# Binder substitutions against 2-deoxy-D-gluconate 3-dehydrogenase

The target is a bacterial 2-deoxy-D-gluconate 3-dehydrogenase.

Target sequence: MPSYTASKHGVAGLTKILANEWAPHAITINAVAPGYIATANTQALRDDPERSGAILDRIPAGRWGAPEDIGGTVAFLCSPAATYLTGAVINVDGGWMAR

Starting minibinder: DYEELFDDFRDALRELIDELLESGIIGVVLRIANQNDDPDLIRRLADAFLEVIEEYSDKIEATMRIDDRRIVFFIERRRPQ

Predicted starting complex, target first:
């Protein structure tokens, strides 16, 4: 099994364990897995034409994400609409993981 | 008494960060919503998060947003400069 795939299962498993343990205390726990987002942390990568181009070509949405793309999902998860949603890992990545 | 729960939270968070560092995953956002009427619970979760994050400060960047009913943890792999 590839290391990346095993790591993804690990994150999902840990999220589920935490969600199960804390649900009796009325606490929901979910993970959001962002894709490539244009932040200060990615500035050097985005400024490298070869590396940025290779990444961008692999994103099905054809663009870097913005912090706002993540923020909306987090706001939903924190809202009353999501009180029964726990133990999920949600990809917000422009389709990267669905490839 | 919630002490075992908080110990379990710290251990799980350490494992989560270790998995993040070993994989190609860029970052993880953990959302925790408290439907409980105990504001001390949110504070103690934030303290547990900060304790673990300090252990990894040279390897990750982390932020926390907190209000009276929820915490959002944003954990991202620190890129070499």
């Amino acid at each position: 099994m590839p290391s990346y795939t095993a790591s993804k299962h690990g994150v999902a498993g840990l999220t589920k364990i935490l969600a199960n343990e804390w649900a009796p205390h009325a606490i929901t726990i979910n993970a959001v897995a962002p894709g490539y987002i244009a932040t200060a942390n990615t500035q050097a990568l985005r400024d490298d034409p070869e590396r940025s181009g290779a990444i961008l070509d692999r994103i099905p949405a054809g663009r870097w994400g913005a912090p706002e793309d993540i923020g909306g999902t987090v706001a939903f998860l924190c809202s009353p609409a999501a009180t029964y949603l726990t133990g999920a890992v949600i990809n917000v990545d422009g389709g990267w993981m669905a490839r | 008494d919630y002490e075992e729960l908080f110990d379990d939270f710290r251990d799980a968070l350490r494992e989560l960060i270790d998995e993040l560092l070993e994989s190609g995953i860029i970052g993880v956002v953990l959302r925790i919503a408290n439907q409980n009427d105990d504001p001390d619970l949110i504070r103690r979760l934030a303290d547990a998060f900060l304790e673990v994050i300090e252990e990894y400060s040279d390897k990750i960047e982390a932020t926390m947003r907190i209000d009276d009913r929820r915490i959002v943890f944003f954990i991202e792999r620190r890129r070499p400069q």

All structures and changes in binding described here are computational predictions, and none has been checked by experiment.

## Strand 3 and the face of helix 1

The first candidate carries R70K in the binder's strand 3, where the arginine rests against target Cys78. It ranks level with the starting design, which remains the incumbent. Lysine keeps the contact, suggesting that either long, basic side chain can serve here.

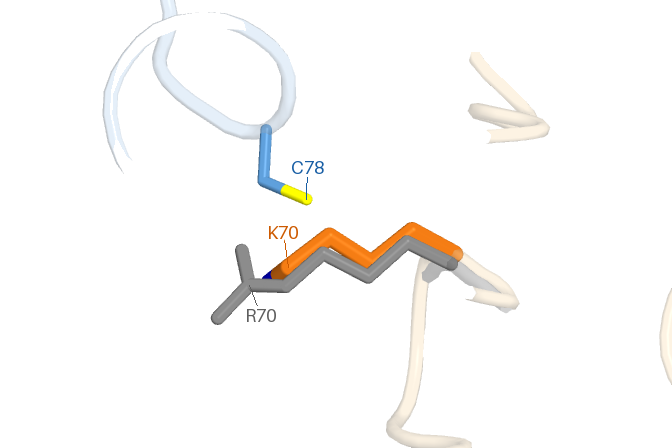
R70K beside target Cys78, with the old side chain in gray, the new one in orange and the target in blue. Each close-up shows one of several predicted models, with close polar atoms joined by dashes; a bond that most other predictions lack is treated as absent in the text.

A12S+E61K alters the binder's Ala12, which lies against target Leu18 from helix 1, and Glu61, which grazes target Asn41 from strand 2. Predicted binding is essentially unchanged, and the pair is not retained. Serine is small enough to keep the Leu18 contact, and lysine stays as peripheral as glutamate, which may explain why the charge reversal goes unnoticed.

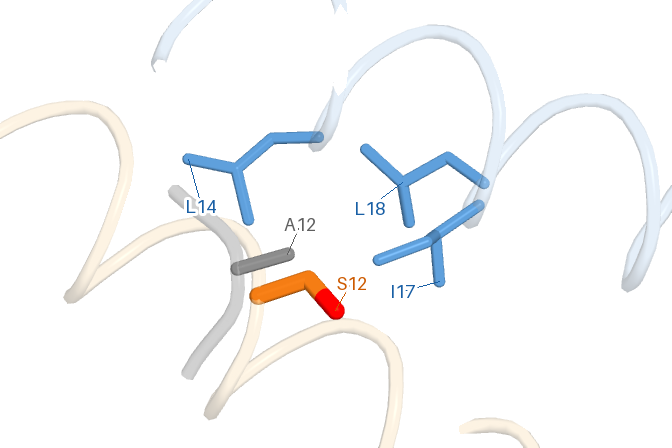
A12S with target Leu14, Ile17 and Leu18.

## Strand 1 and its flanking loops

N36T changes a binder loop residue that only brushes target His25 and Ala26. The modelled interface neither improves nor deteriorates, so asparagine stays. Threonine settles against target Ala26, apparently too modest a gain to matter.

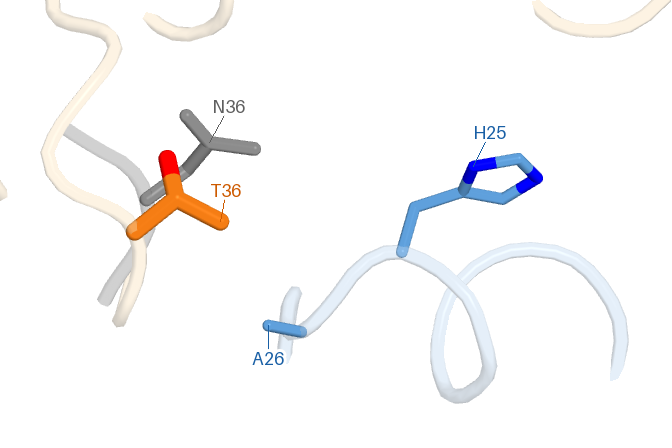
N36T with target His25 and Ala26.

In the binder's strand 1, V28T replaces a valine in light contact with target Ala31, Val32 and Pro34. This candidate is a poorer predicted binder and is dropped. Its position on the target cannot be modelled reliably, so its contacts are unknown. Threonine has nearly the shape of valine but trades a methyl for a hydroxyl, which may be costly to bury among nonpolar neighbours.

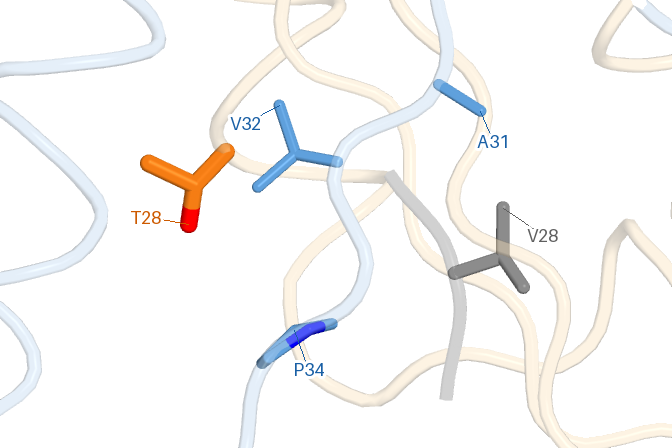
V28T, laid onto the earlier design's pose, with target Ala31, Val32 and Pro34.

G24E+A33G combines a binder loop glycine that has no consistent target contact with a strand 1 alanine whose backbone hydrogen-bonds to that of target Thr28. The modelled interface improves, and the candidate becomes the incumbent. Glu24 also makes no lasting contact, whereas Gly33 keeps the pairing and adds a hydrogen bond from its backbone to target Thr28. Removing the methyl may let the strands fit more closely, but neither substitution is tested alone, so the gain belongs to the pair.

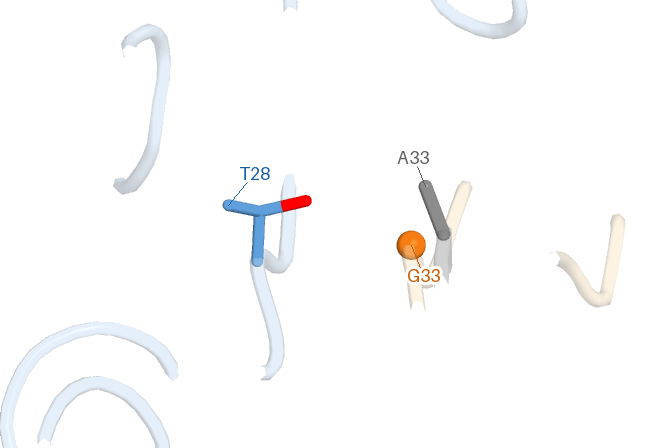
A33G with target Thr28.

## The sheet, helix 1 and the C-terminus

V72D puts a charge in the binder's strand 3, where valine meets target Val74. The ranking hardly moves, and the incumbent stands. Aspartate only skims target Val74 and Cys78, and hydrogen bonds from the binder's Arg31 to target Thr28 and from Arg70 to the target Cys78 backbone disappear. These contacts seem to contribute little.

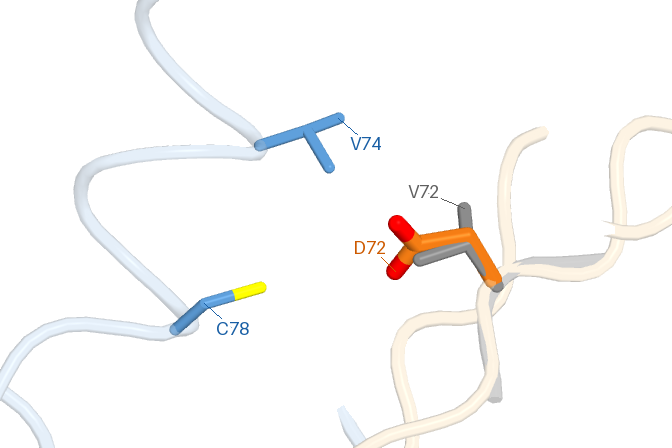
V72D with target Val74 and Cys78.

L5Y+V29Y enlarges two binder residues: Leu5 in helix 1, which sits against target Glu21, Trp22 and His25, and Val29 in strand 1, which pairs backbones with target Val32. The candidate is expected to be a much weaker binder and is discarded. No reliable bound arrangement emerges. Either aromatic ring could crowd a closely fitted site, and their effects cannot be separated.

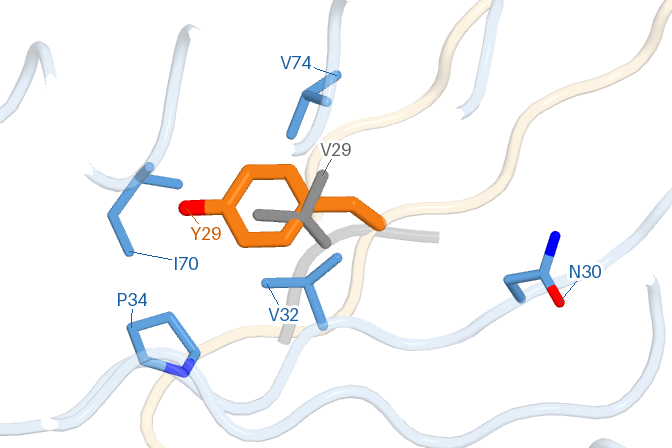
V29Y with target Asn30, Val32, Pro34, Ile70 and Val74.

E15K+E19F replaces two acids in the binder's helix 1, with Glu15 lying along target Leu14 and Glu19 just reaching target Ser7. Predicted binding holds steady, and neither substitution is kept. Lys15 preserves the Leu14 contact, probably through the aliphatic stem it shares with glutamate. Phe19 covers target Gly10 and Leu14, but the added nonpolar contact brings no net benefit in this pair.

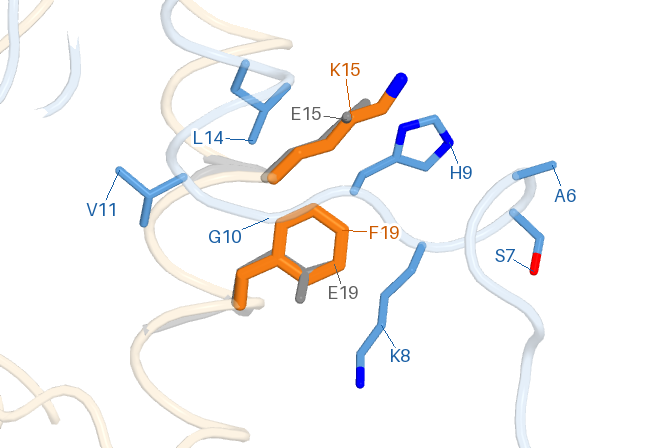
E15K+E19F with target Ala6, Ser7, Lys8, His9, Gly10, Val11 and Leu14.

At the binder's C-terminus, Q81Y replaces a glutamine with no persistent partner on the target. The candidate ranks alongside the incumbent and does not displace it. Tyrosine makes only glancing contact with target Leu45, as might be expected of a mobile chain end.

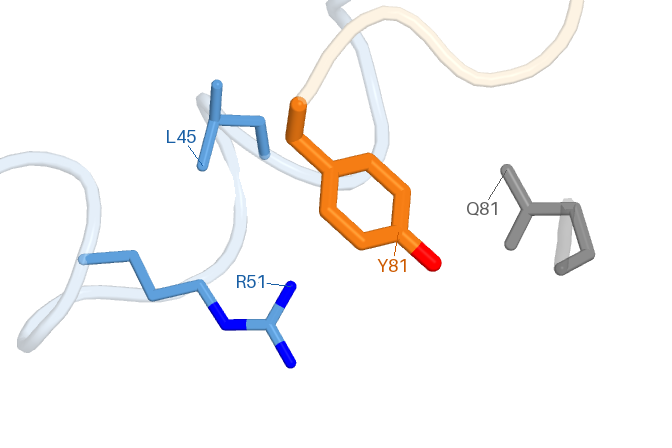
Q81Y, with the old binder laid onto the new pose, near target Leu45 and Arg51.

## The paired strand and its surroundings

R31H falls in the middle of the binder's strand 1. The arginine pairs backbones with target Asn30, hydrogen-bonds to target Thr28 and the Leu77 backbone, and lies against Leu77 and Cys78. The modelled interface improves greatly, making this the new incumbent. Histidine keeps all of these interactions except the bond to Thr28, and the binder's Glu19 now meets target Gly10. The contacts alone do not explain so large a gain. A compact, mostly neutral ring may be easier to accommodate here than a long, charged side chain.

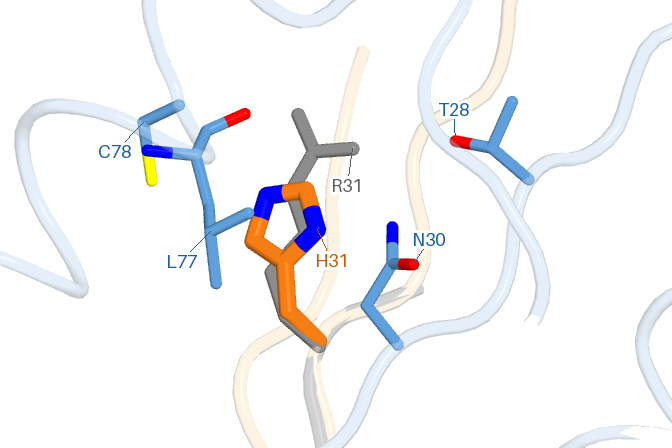
R31H with target Thr28, Asn30, Leu77 and Cys78.

E19D shortens the binder's helix 1 glutamate that now touches target Gly10. The result is neither a better nor a poorer predicted binder, and glutamate is retained. The Gly10 contact gives way to a hydrogen bond from the Asp19 backbone to target Ser7. Together with the phenylalanine result, this suggests a permissive position.

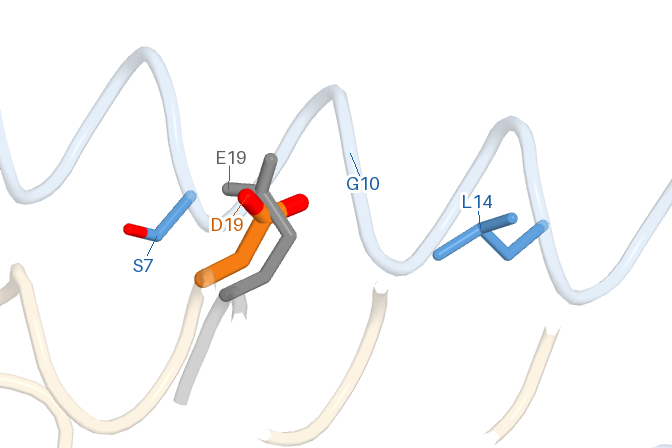
E19D with target Ser7, Gly10 and Leu14.

F6W+I32V changes the binder's Phe6, set against target Trp22 from helix 1, and Ile32, set against target Ile29 from strand 1. This candidate ranks worse and is set aside. Both new residues keep the same partners, so the contacts offer no clear explanation. The larger indole may fit less well, or the shorter valine may leave a gap.

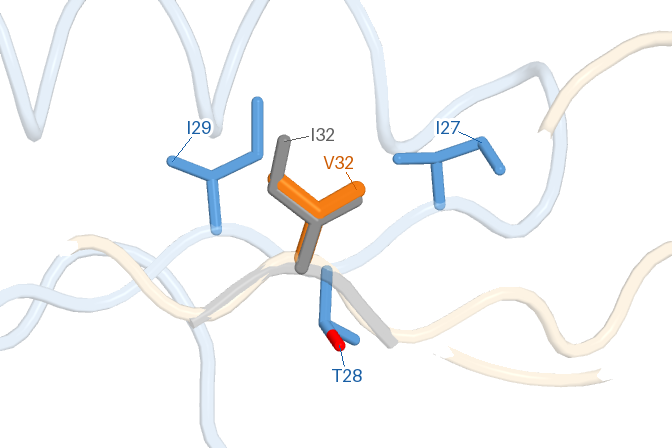
I32V with target Ile27, Thr28 and Ile29.

N36V returns to the binder loop after strand 1, where the incumbent's asparagine now hydrogen-bonds to the backbone of target His25. The modelled interface deteriorates sharply, and the substitution is rejected. Valine leans on target Ala26 but has no side-chain group to make that bond, and new hydrogen bonds elsewhere do not compensate. The similarly shaped threonine was tolerated, though it is polar and was tried before Asn36 made this bond. Loss of polarity, of the bond, or of both is therefore a plausible cause.

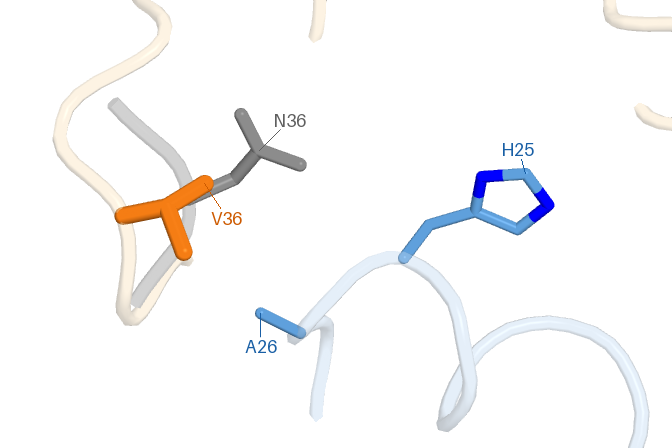
N36V with target His25 and Ala26.

L30K+V72I alters the binder's Leu30, which contacts target Ile29 and Ala31 from strand 1, and Val72, which contacts target Val74. A far weaker binder is predicted, so the incumbent is unchanged. The binder shifts, leaving Lys30 in loose contact with target Ile27 through Asn30 and Ile72 against target Cys78. Its Val29, His31 and Gly33 all lose their backbone pairing with the target. A charge on the strand's nonpolar face is the likelier cause, since position 72 earlier tolerated aspartate, but lysine is not tested alone.

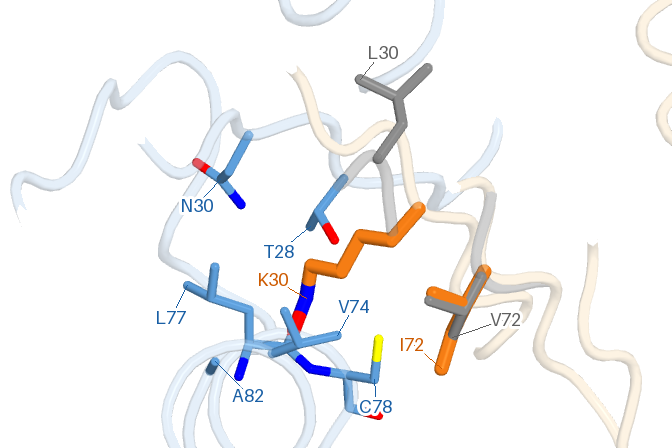
L30K+V72I, with the old binder laid onto the new pose, beside target Thr28, Asn30, Val74, Leu77, Cys78 and Ala82.

## Nonpolar contacts at target Val11 and Trp22

V28L lengthens the binder's strand 1 valine, which lightly touches target Val11, Ala31, Val32 and Pro34. It is a better predicted binder and takes over as the incumbent. Leucine fits against target Val11 and Ala33, and the binder's Tyr2 regains a contact with target His25. The longer side chain probably fills space that valine left open, and the earlier loss with threonine also points to a nonpolar site.

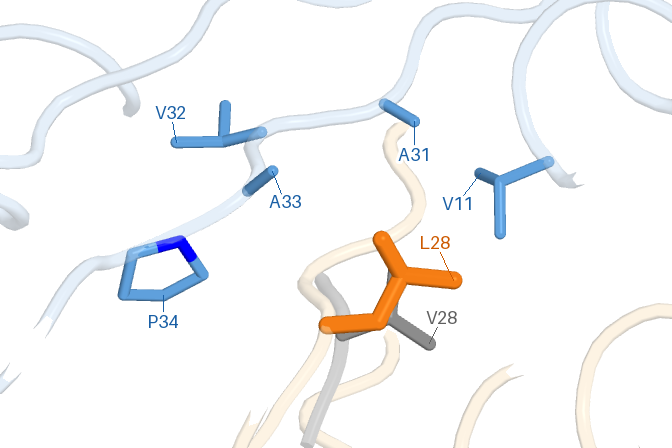
V28L with target Val11, Ala31, Val32, Ala33 and Pro34.

L5F introduces a ring in the binder's helix 1, where leucine meets target Glu21, Trp22 and His25. The candidate ranks worse, and leucine stays. Phenylalanine touches the same residues, and the binder even gains contacts through Gln35 and Leu41, so the contacts do not account for the decline. A flat, rigid ring may suit this site less well than leucine, which would also fit the outcome of the pair containing L5Y.

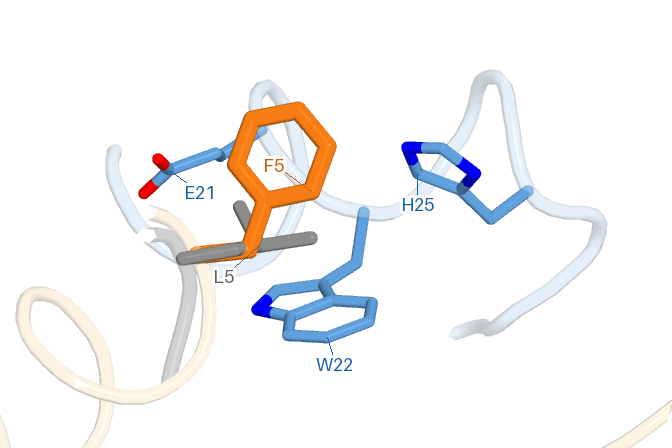
L5F with target Glu21, Trp22 and His25.

## The resulting design and the target's preferences

The best design carries G24E+V28L+R31H+A33G. It ranks far better than the starting design, and its interface is modelled with confidence.

Final sequence: DYEELFDDFRDALRELIDELLESEIIGLVLHIGNQNDDPDLIRRLADAFLEVIEEYSDKIEATMRIDDRRIVFFIERRRPQ

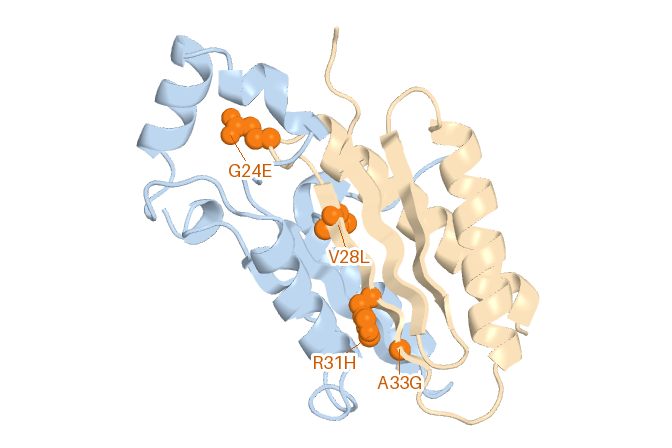
The whole final complex, with the target in pale blue, the binder in pale orange and the side chains that differ from the start as orange spheres.

The predictions favor a binder that extends the target's sheet, with binder residues 29, 31, 33 and 35 pairing backbones with target Val32, Asn30, Thr28 and Ala26. Along this strand they favor leucine at 28 to reach target Val11 and Ala33, and nonpolar Leu30 and Ile32 over target Ile29. Histidine is preferred to arginine at 31, beside target Leu77 and Cys78. Gly33 is supported only together with Glu24. Position 36 appears to need a polar side chain, with asparagine bonding to the target His25 backbone.

The binder's helix 1 supplies a second, largely nonpolar surface, with Leu5 and Phe6 at target Trp22, Phe9 and Ala12 at Leu18, and Leu16 at Val11 and Leu14. Binder positions 12, 15, 19, 61, 70, 72 and 81 each accept at least one substitution with little predicted effect.

The predictions argue against threonine at binder position 28, valine at 36 and an aromatic ring at 5. Tyrosine at 29, lysine at 30 and the combination of Trp6 with Val32 also warrant caution, although the evidence for them comes only from paired substitutions.